# Fitting a nanobody to a helical face of dihydroneopterin aldolase

The target was a bacterial 7,8-dihydroneopterin aldolase, an enzyme of folate biosynthesis. The binding site lay mostly on helices, with a short connecting loop, and mixed acidic and basic side chains with nonpolar ones.

The target sequence: MTQTDISKLDRIVIRDLLVRGVVGVNAEERLNRQDILINVTLWVDLRPASASDDIADTANYRTITKALIAHVEDAAPRLVERLALDLVRLCFEKEARVQAVELTVEKPGALRFARSVGVTLYRERKELLTW

The starting binder, a nanobody of 113 residues: DVQLQASGGGSVQAGGSLRLSCVASQNISNMYSLGWYRQVPGSQRERVALITSVRINYAGSVEGRFTISRDNAKNSIYLQMNNLKPEDSAVYYCRARYFDIYWGQGTQVTVSS

The two are predicted to dock like this:
Amino acid sequence: MTQTDISKLDRIVIRDLLVRGVVGVNAEERLNRQDILINVTLWVDLRPASASDDIADTANYRTITKALIAHVEDAAPRLVERLALDLVRLCFEKEARVQAVELTVEKPGALRFARSVGVTLYRERKELLTW
Amino acid sequence: DVQLQASGGGSVQAGGSLRLSCVASQNISNMYSLGWYRQVPGSQRERVALITSVRINYAGSVEGRFTISRDNAKNSIYLQMNNLKPEDSAVYYCRARYFDIYWGQGTQVTVSS
Repeated sequence: MTQTDISKLDRIVIRDLLVRGVVGVNAEERLNRQDILINVTLWVDLRPASASDDIADTANYRTITKALIAHVEDAAPRLVERLALDLVRLCFEKEARVQAVELTVEKPGALRFARSVGVTLYRERKELLTW
Repeated sequence: DVQLQASGGGSVQAGGSLRLSCVASQNISNMYSLGWYRQVPGSQRERVALITSVRINYAGSVEGRFTISRDNAKNSIYLQMNNLKPEDSAVYYCRARYFDIYWGQGTQVTVSS
């Protein structure tokens, strides 16, 4: 019985993806877009792509990024927790090679004197059906 | 370009039902989002229902009464509207999104008391 050892996988990083969208429960937040800052780490075996130099052999982080942007712009969830979970699921859906995701969603400037407030989720593909 | 053709609007008494359909000229299975929006004159279009690959969202005012669905084989998106109220009267637009946003021309829904 063999399980994927995440500690032996490589990582793709999507850093400081800034998108405007609606998130929150109060009336102002429901009516107005705000900056939403996203940081993603994807665990993937990059050895095939490194060997072949062929983009068909790597995780398609461009497709992932575009799906994340569209969701943030369109979905208008109430909670940052819900948004973060949806974005993690999109990472897994758009690229089968991804075995784990760490994803942070932040609202810059939402709290006085704090740079941001947000949530970080870590999920593994093998748990996908349970969460 | 994706062309969207919406249909199924009409007049109905309060409490009635209507089913809206939207047919796309291209494959919709890879769209990032599919949805229905509505607009009354003088207001912005508002989201009624949205499907993504990971969730379905409804506006609070229609939750429990409206159901969005899709049929990828027919390149079609549907909105089943039950227990209609006069405040649901609007022009309804289907929307599909990949990189660009595509809108249908709209179909009028009128709910009389």

Residues are numbered sequentially along each chain, not by an antibody scheme. On the target, one helical stretch carried K66, A67, A70, H71, E73, D74 and A75, the loop held P77, and another helical stretch carried R82, D86, R89, L90, E93 and K94.

Each mutant was made from the best design so far, called the template, and compared with it. All structures and effects below came from a structural model, so they are plausible predictions that have not been checked by experiment.

## 1. S33L, L50V and S53G

The first mutant combined S33L in CDR1 with L50V and S53G in CDR2, and was strongly disfavored by the calculation. In the starting nanobody, S33 hydrogen-bonded to target D74, L50 rested against target D74 and A75, and S53 hydrogen-bonded to target E93. The mutant could not be placed reliably on the target. Losing the serine hydroxyls and shortening the leucine could each have mattered, but their effects could not be separated. The starting design remained the template.

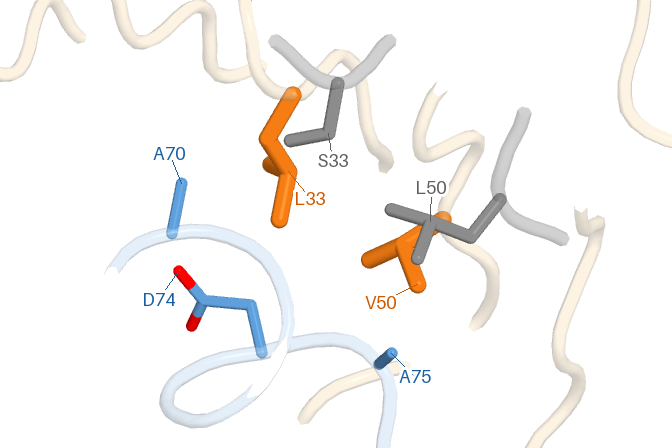
L50V and S33L beside target A70, D74 and A75, with old side chains in gray, new ones in orange and target residues in blue. In every panel, a dashed line is a polar contact in that particular model; the discussion ignores those that don't recur across predictions.

## 2. V54T

The CDR2 replacement V54T was predicted to impair binding. The binder's valine had nestled against target D86, R89 and L90, whereas threonine gave no dependable binding pose. Threonine has nearly the same shape but trades a methyl group for a hydroxyl, which suggests that this spot preferred a nonpolar surface despite the charges around it. Valine stayed.

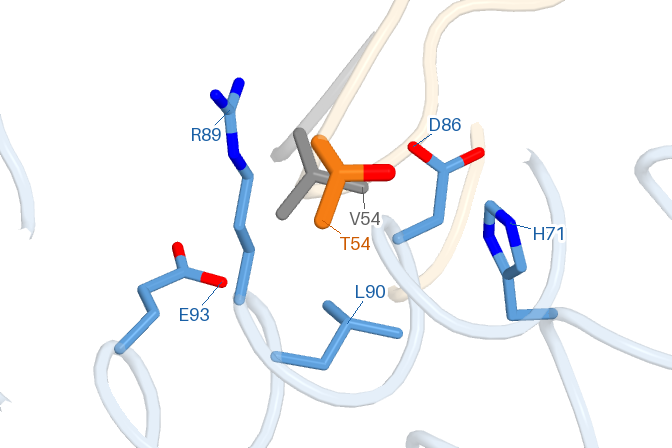
V54T, overlaid on the template's pose, with target H71, D86, R89, L90 and E93.

## 3. Y32D

With Y32D in CDR1, predicted affinity was higher. Tyrosine had lain against target K66, A67, A70 and K94. Aspartate still touched K66, A67 and A70, and it formed salt bridges with K66 and K94. A negative charge between lysines from separate helical stretches probably explained the gain.

Elsewhere, binder Y98 came to rest on target K66. Binder S53 lost its hydrogen bond to target E93, and binder R55 moved near the similarly charged target R89. This mutant became the template.

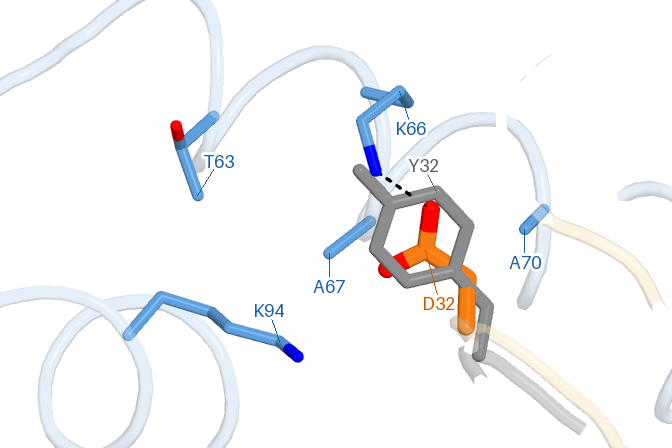
Y32D with target T63, K66, A67, A70 and K94.

## 4. S33T

Next door in CDR1, S33T was predicted to improve binding. Threonine kept the hydrogen bond that serine had made to target D74, and added packing against target A70 and D74. Its extra methyl group seems to have filled a little space without sacrificing the hydroxyl. Binder R55 also picked up close contact with target D86. The replacement was carried forward alongside Y32D.

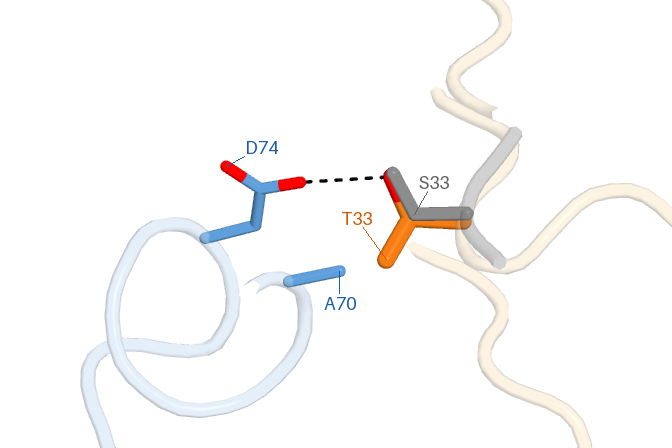
S33T next to target A70 and D74.

## 5. D32W

The replacement D32W lowered predicted affinity. Tryptophan covered target K66, A67 and A70, but it could not form aspartate's salt bridges to target K66 and K94. Binder S53 regained its hydrogen bond to target E93, while binder R97 and Y98 lost their packing on target E73 and K66, respectively. A broad aromatic surface was apparently worth less here than a complementary charge, and the template kept D32.

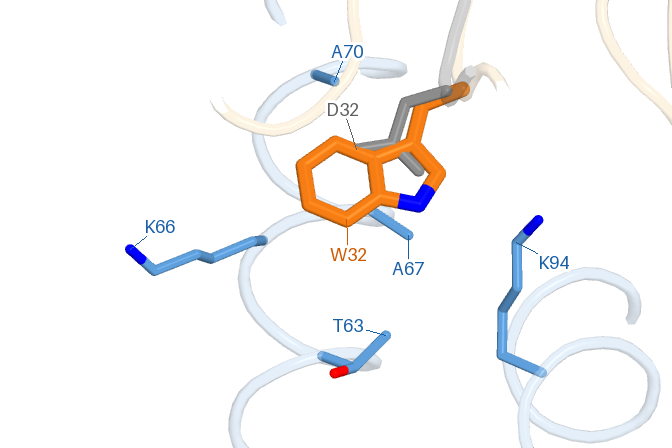
D32W with target T63, K66, A67, A70 and K94.

## 6. V54A

V54A was predicted to be very harmful. With alanine in this CDR2 position, the model found no trustworthy arrangement of the complex. Alanine is nonpolar but lacks valine's branches, so it was probably too short to reach target D86, R89 and L90 in the same way. Taken with V54T, this suggested that both size and polarity mattered. The mutant was dropped.

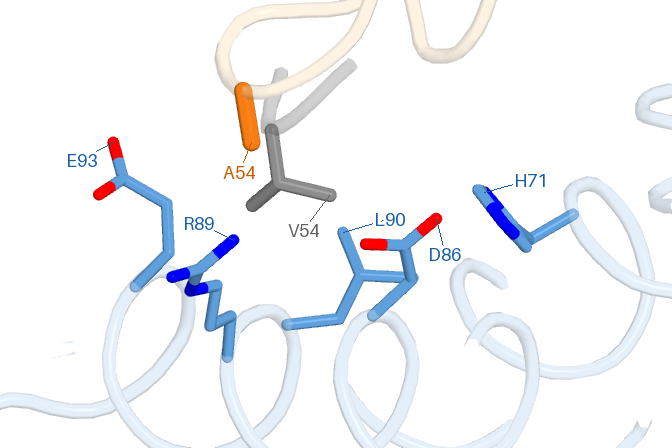
V54A, superimposed on the template's pose, with target H71, D86, R89, L90 and E93.

## 7. T33N

T33N was disfavored by the calculation. Asparagine preserved the hydrogen bond to target D74 and the contact with target A70, and even added a hydrogen bond to the A70 backbone. It no longer packed against D74, however. The contacts did not clearly explain the result, though threonine's compact shape may have fitted better than a longer, more polar amide. T33 was retained.

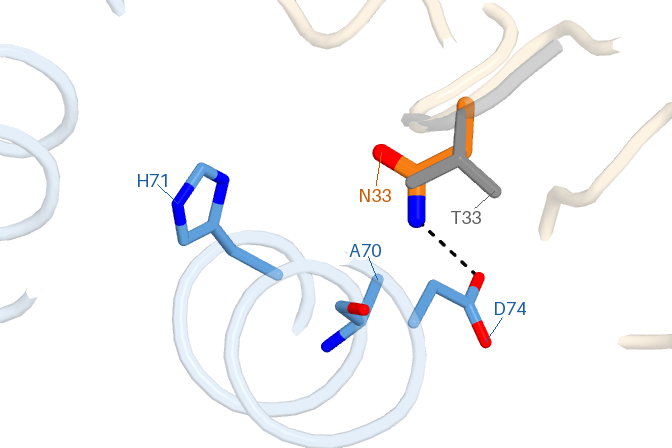
T33N beside target A70, H71 and D74.

## 8. V54R, R97N and Y98F

Combining V54R in CDR2 with R97N and Y98F in CDR3 made predicted affinity much lower. No reliable pose emerged to compare with the template, where binder R97 formed salt bridges with target E73 and D74, and binder Y98 leaned on target K66.

R97N removed the charge behind those bridges, and V54R put a long, positive side chain where valine had touched target R89. Either could have been costly, but neither was isolated from the other or from Y98F. None was kept.

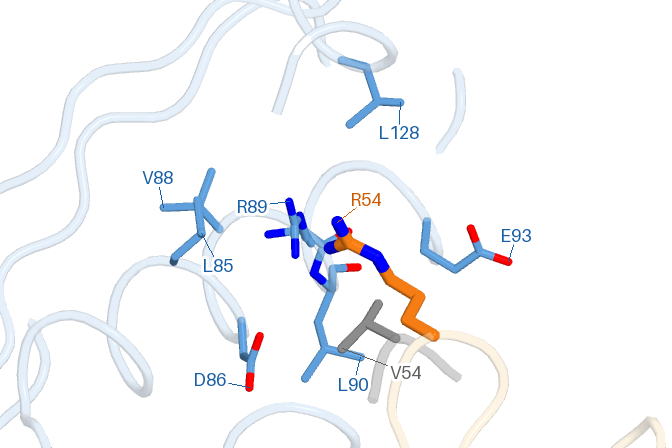
V54R, laid onto the template's pose, with target L85, D86, V88, R89, L90, E93 and L128.

## 9. R95Y

In CDR3, R95Y was predicted to impair binding severely. Arginine had formed a salt bridge with target D74. Tyrosine hydrogen-bonded to the same residue and packed against it, but offered no positive charge, which was probably the main loss. Packing also disappeared between binder T33, L50 and T52 and target A70, A75 and H71, respectively, hinting that the ring disturbed its surroundings. The template kept R95.

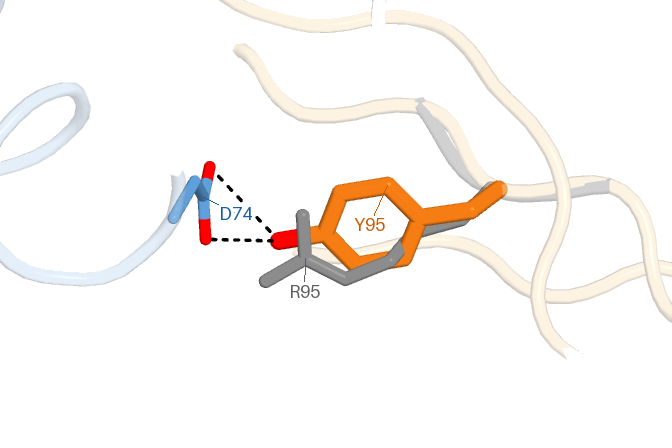
R95Y and target D74.

## 10. L50G

L50G in CDR2 was predicted to be harmless, leaving the design about level with the template. Leucine had touched target D74 and A75, while glycine made no persistent contact. Binder N57 exchanged its hydrogen bond to the target A75 backbone for packing on that residue, and binder R97 lost its packing on target E73. Leucine's contacts apparently contributed little overall. With no gain from the change, L50 stayed.

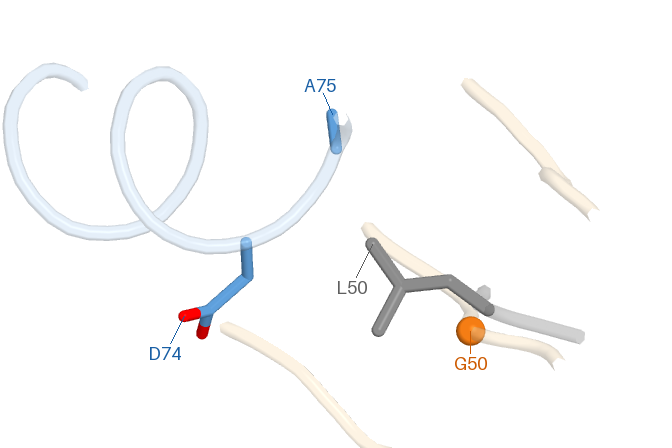
L50G near target D74 and A75.

## 11. D32S

The D32S mutant was strongly disfavored by the calculation. Serine only grazed target A70, and the salt bridges to target K66 and K94 were gone. Binder R97 and Y98 also lost their packing against target E73 and K66, respectively. Serine supplied neither aspartate's charge nor the surface of an aromatic ring, which may be why it fared worse than tryptophan had. The template was unchanged.

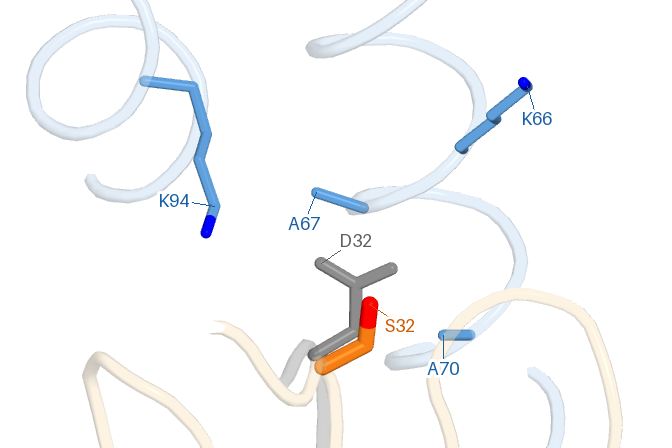
D32S with target K66, A67, A70 and K94.

## 12. N57F

N57F in CDR2 was predicted to be helpful. Asparagine had hydrogen-bonded to the backbone of target A75. Phenylalanine gave up that bond and spread across target H71, A75 and P77. Histidine and proline rings and an alanine methyl make good partners for an aromatic side chain, and covering them probably outweighed the lost bond.

In the binder's framework, R47 gained hydrogen bonds to the backbone of target D74 and A75, and no longer sat close to the positive target R30. This mutant became the new template.

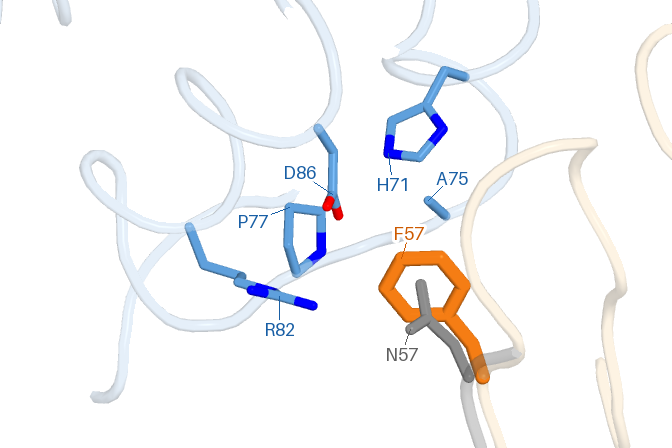
N57F with target H71, A75, P77, R82 and D86.

## 13. R97G

With R97G in CDR3, predicted affinity fell sharply. The arginine had lain along target A70 and E73 while forming salt bridges with E73 and D74. Without it, the model could not settle on a binding pose. Glycine removed charge and packing together, and may also have loosened the loop. Because it came alone, this replacement pointed directly to the importance of R97, which stayed in place.

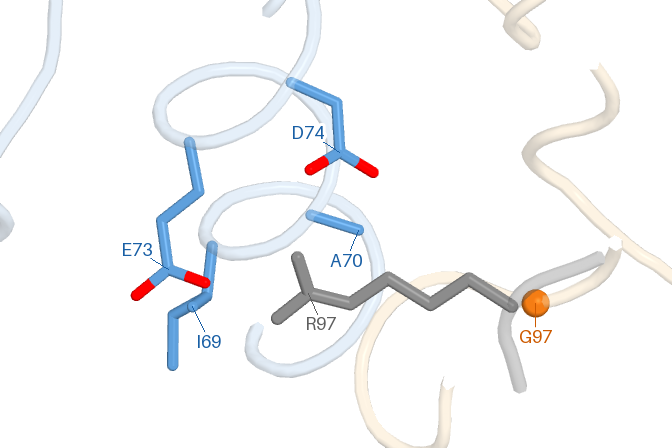
R97G, overlaid on the template's pose, with target I69, A70, E73 and D74.

## 14. S53A, Y98D and F99W

A mutant carrying S53A in CDR2 with Y98D and F99W in CDR3 was favored by the calculation. Alanine, like the serine before it, only brushed target L90, E93 and K94. Binder D98 made lighter contact with target K66 than tyrosine had, and binder W99 rested on that lysine as phenylalanine had.

These contacts did not explain the gain. Extra negative charge near the lysine or a larger ring against it might have helped, but no single replacement could be credited. All three entered the template.

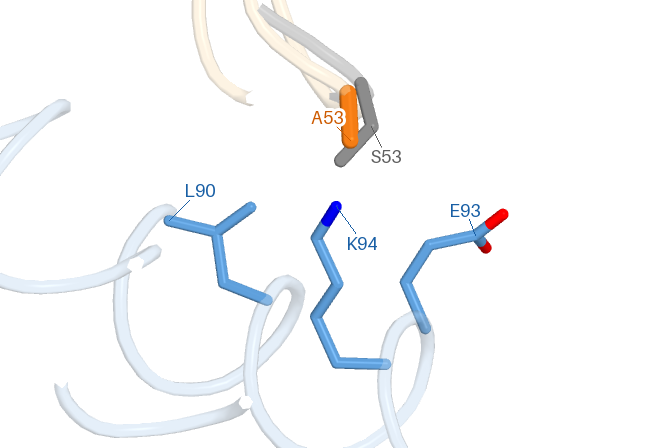
S53A near target L90, E93 and K94.

## 15. R55K

The CDR2 replacement R55K was predicted to impair binding. Arginine had sat near the positive target residues R82 and R89, but it also packed against target R82 and D86 and formed a salt bridge with D86. Lysine remained near R82 while losing the packing and the bridge, and binder F57 lost contact with target P77. Arginine's reach and flat, charged tip probably mattered beyond charge alone. R55 was retained.

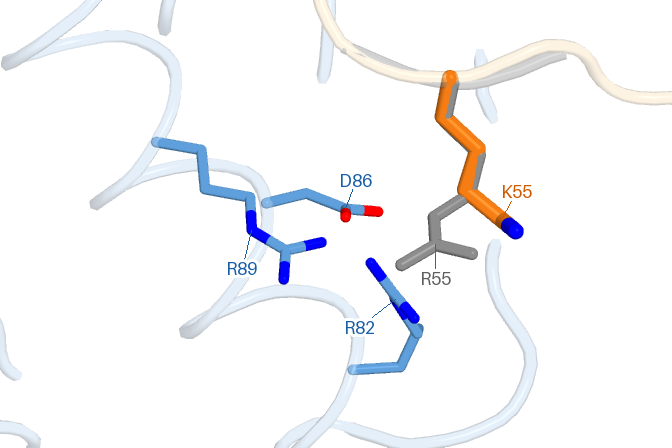
R55K with target R82, D86 and R89.

## 16. V54I, R55K and R97M

Together, V54I, R55K and R97M were predicted to be very harmful. Isoleucine kept valine's contacts and also reached target E93. Lysine again lacked the salt bridge to target D86, and methionine lay against target A70 and E73 without arginine's bridges to E73 and D74. Binder W99 gained contact with target I69, but binder L50 lost its packing on target A75, and binder T52 lost its hydrogen bond and packing with target H71.

The missing salt bridges were a plausible cause, though the effect of isoleucine alone remained unknown. The mutant was set aside.

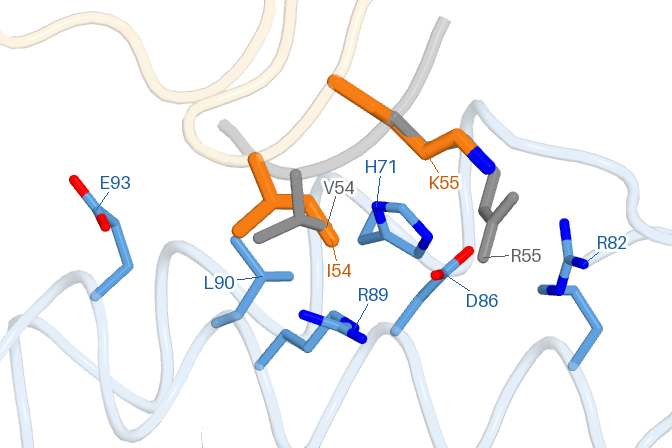
V54I and R55K with target H71, R82, D86, R89, L90 and E93.

## 17. D32I

D32I gave much lower predicted affinity. Isoleucine packed against target K66, A67 and A70 just as aspartate had, but made no salt bridges with K66 and K94. Binder T33 and L50 lost their packing on target A70 and A75, respectively, and binder T52 lost its hydrogen bond to target H71. Aromatic, small polar and aliphatic side chains had all fallen short of aspartate, which pointed to its charge as the deciding feature. D32 stayed.

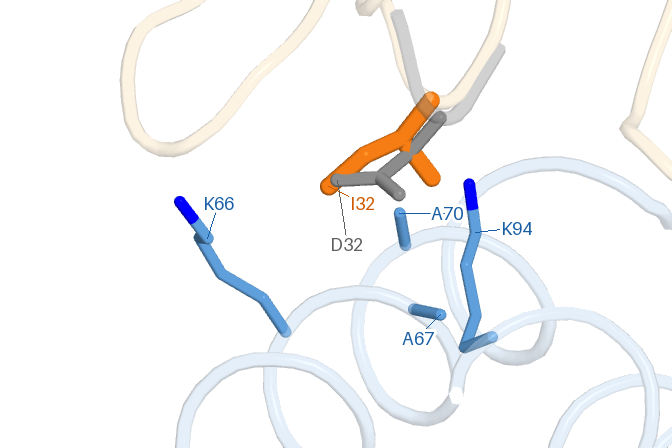
D32I beside target K66, A67, A70 and K94.

## 18. V54Y

V54Y was heavily disfavored by the calculation. Tyrosine touched target R89 but lost valine's contacts with target D86 and L90. Nearby, binder T52 lost its hydrogen bond to target H71, and binder F57 slipped off target P77. The ring was probably too bulky for the space and shifted its CDR2 neighbors. The template kept valine.

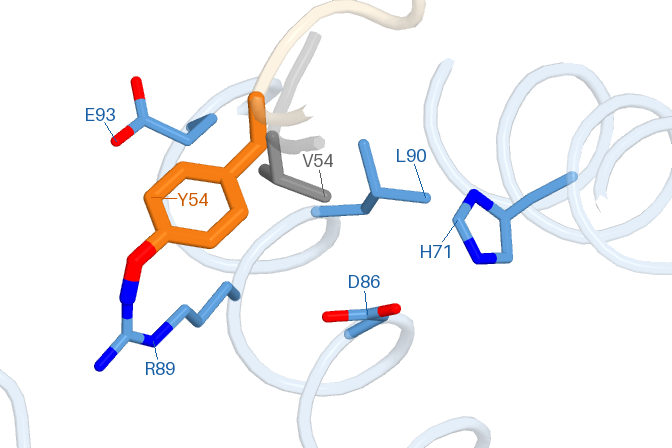
V54Y with target H71, D86, R89, L90 and E93.

## The final design

The best design was mutant 14, which carried Y32D, S33T, S53A, N57F, Y98D and F99W. Its predicted affinity was much higher than that of the starting nanobody, and its interface was modelled with confidence.

Its sequence: DVQLQASGGGSVQAGGSLRLSCVASQNISNMDTLGWYRQVPGSQRERVALITAVRIFYAGSVEGRFTISRDNAKNSIYLQMNNLKPEDSAVYYCRARDWDIYWGQGTQVTVSS

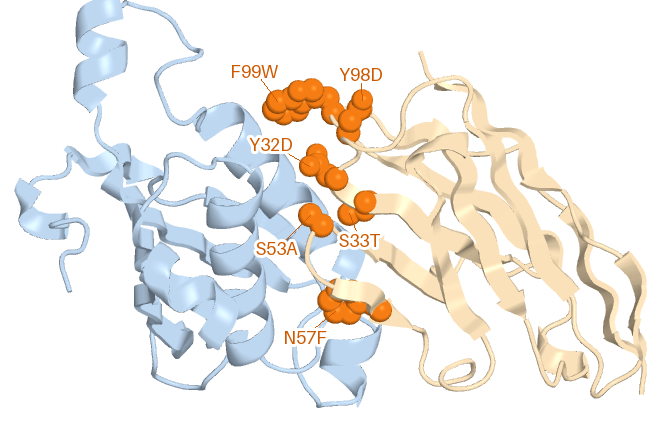
The whole final complex, with the target in pale blue, the binder in pale orange and the side chains that differ from the start as orange spheres.

## What this target wants from a binder

The predictions favored charges matched to their local partners: aspartate at binder position 32 between target K66 and K94, arginines at binder positions 95 and 97 against the target's acidic E73 and D74 patch, and arginine at binder position 55 reaching target D86.

Around those salt bridges, they favored a close fit. Binder position 33 did best with threonine, which both packed and hydrogen-bonded at target D74. Position 54 suited a compact, nonpolar valine against target D86, R89 and L90, and position 57 suited an aromatic ring over target H71, A75 and P77. The binder's A53, D98 and W99 were supported only as a group, while its L50 side chain appeared dispensable.

The calculations argued against neutral residues at binder positions 32, 95 and 97, even ones that still touched the target, and against a smaller, more polar or much bulkier residue at 54. They also disfavored lysine at 55 and asparagine at 33, where keeping a charge or adding a hydrogen bond did not appear to make up for a poorer fit.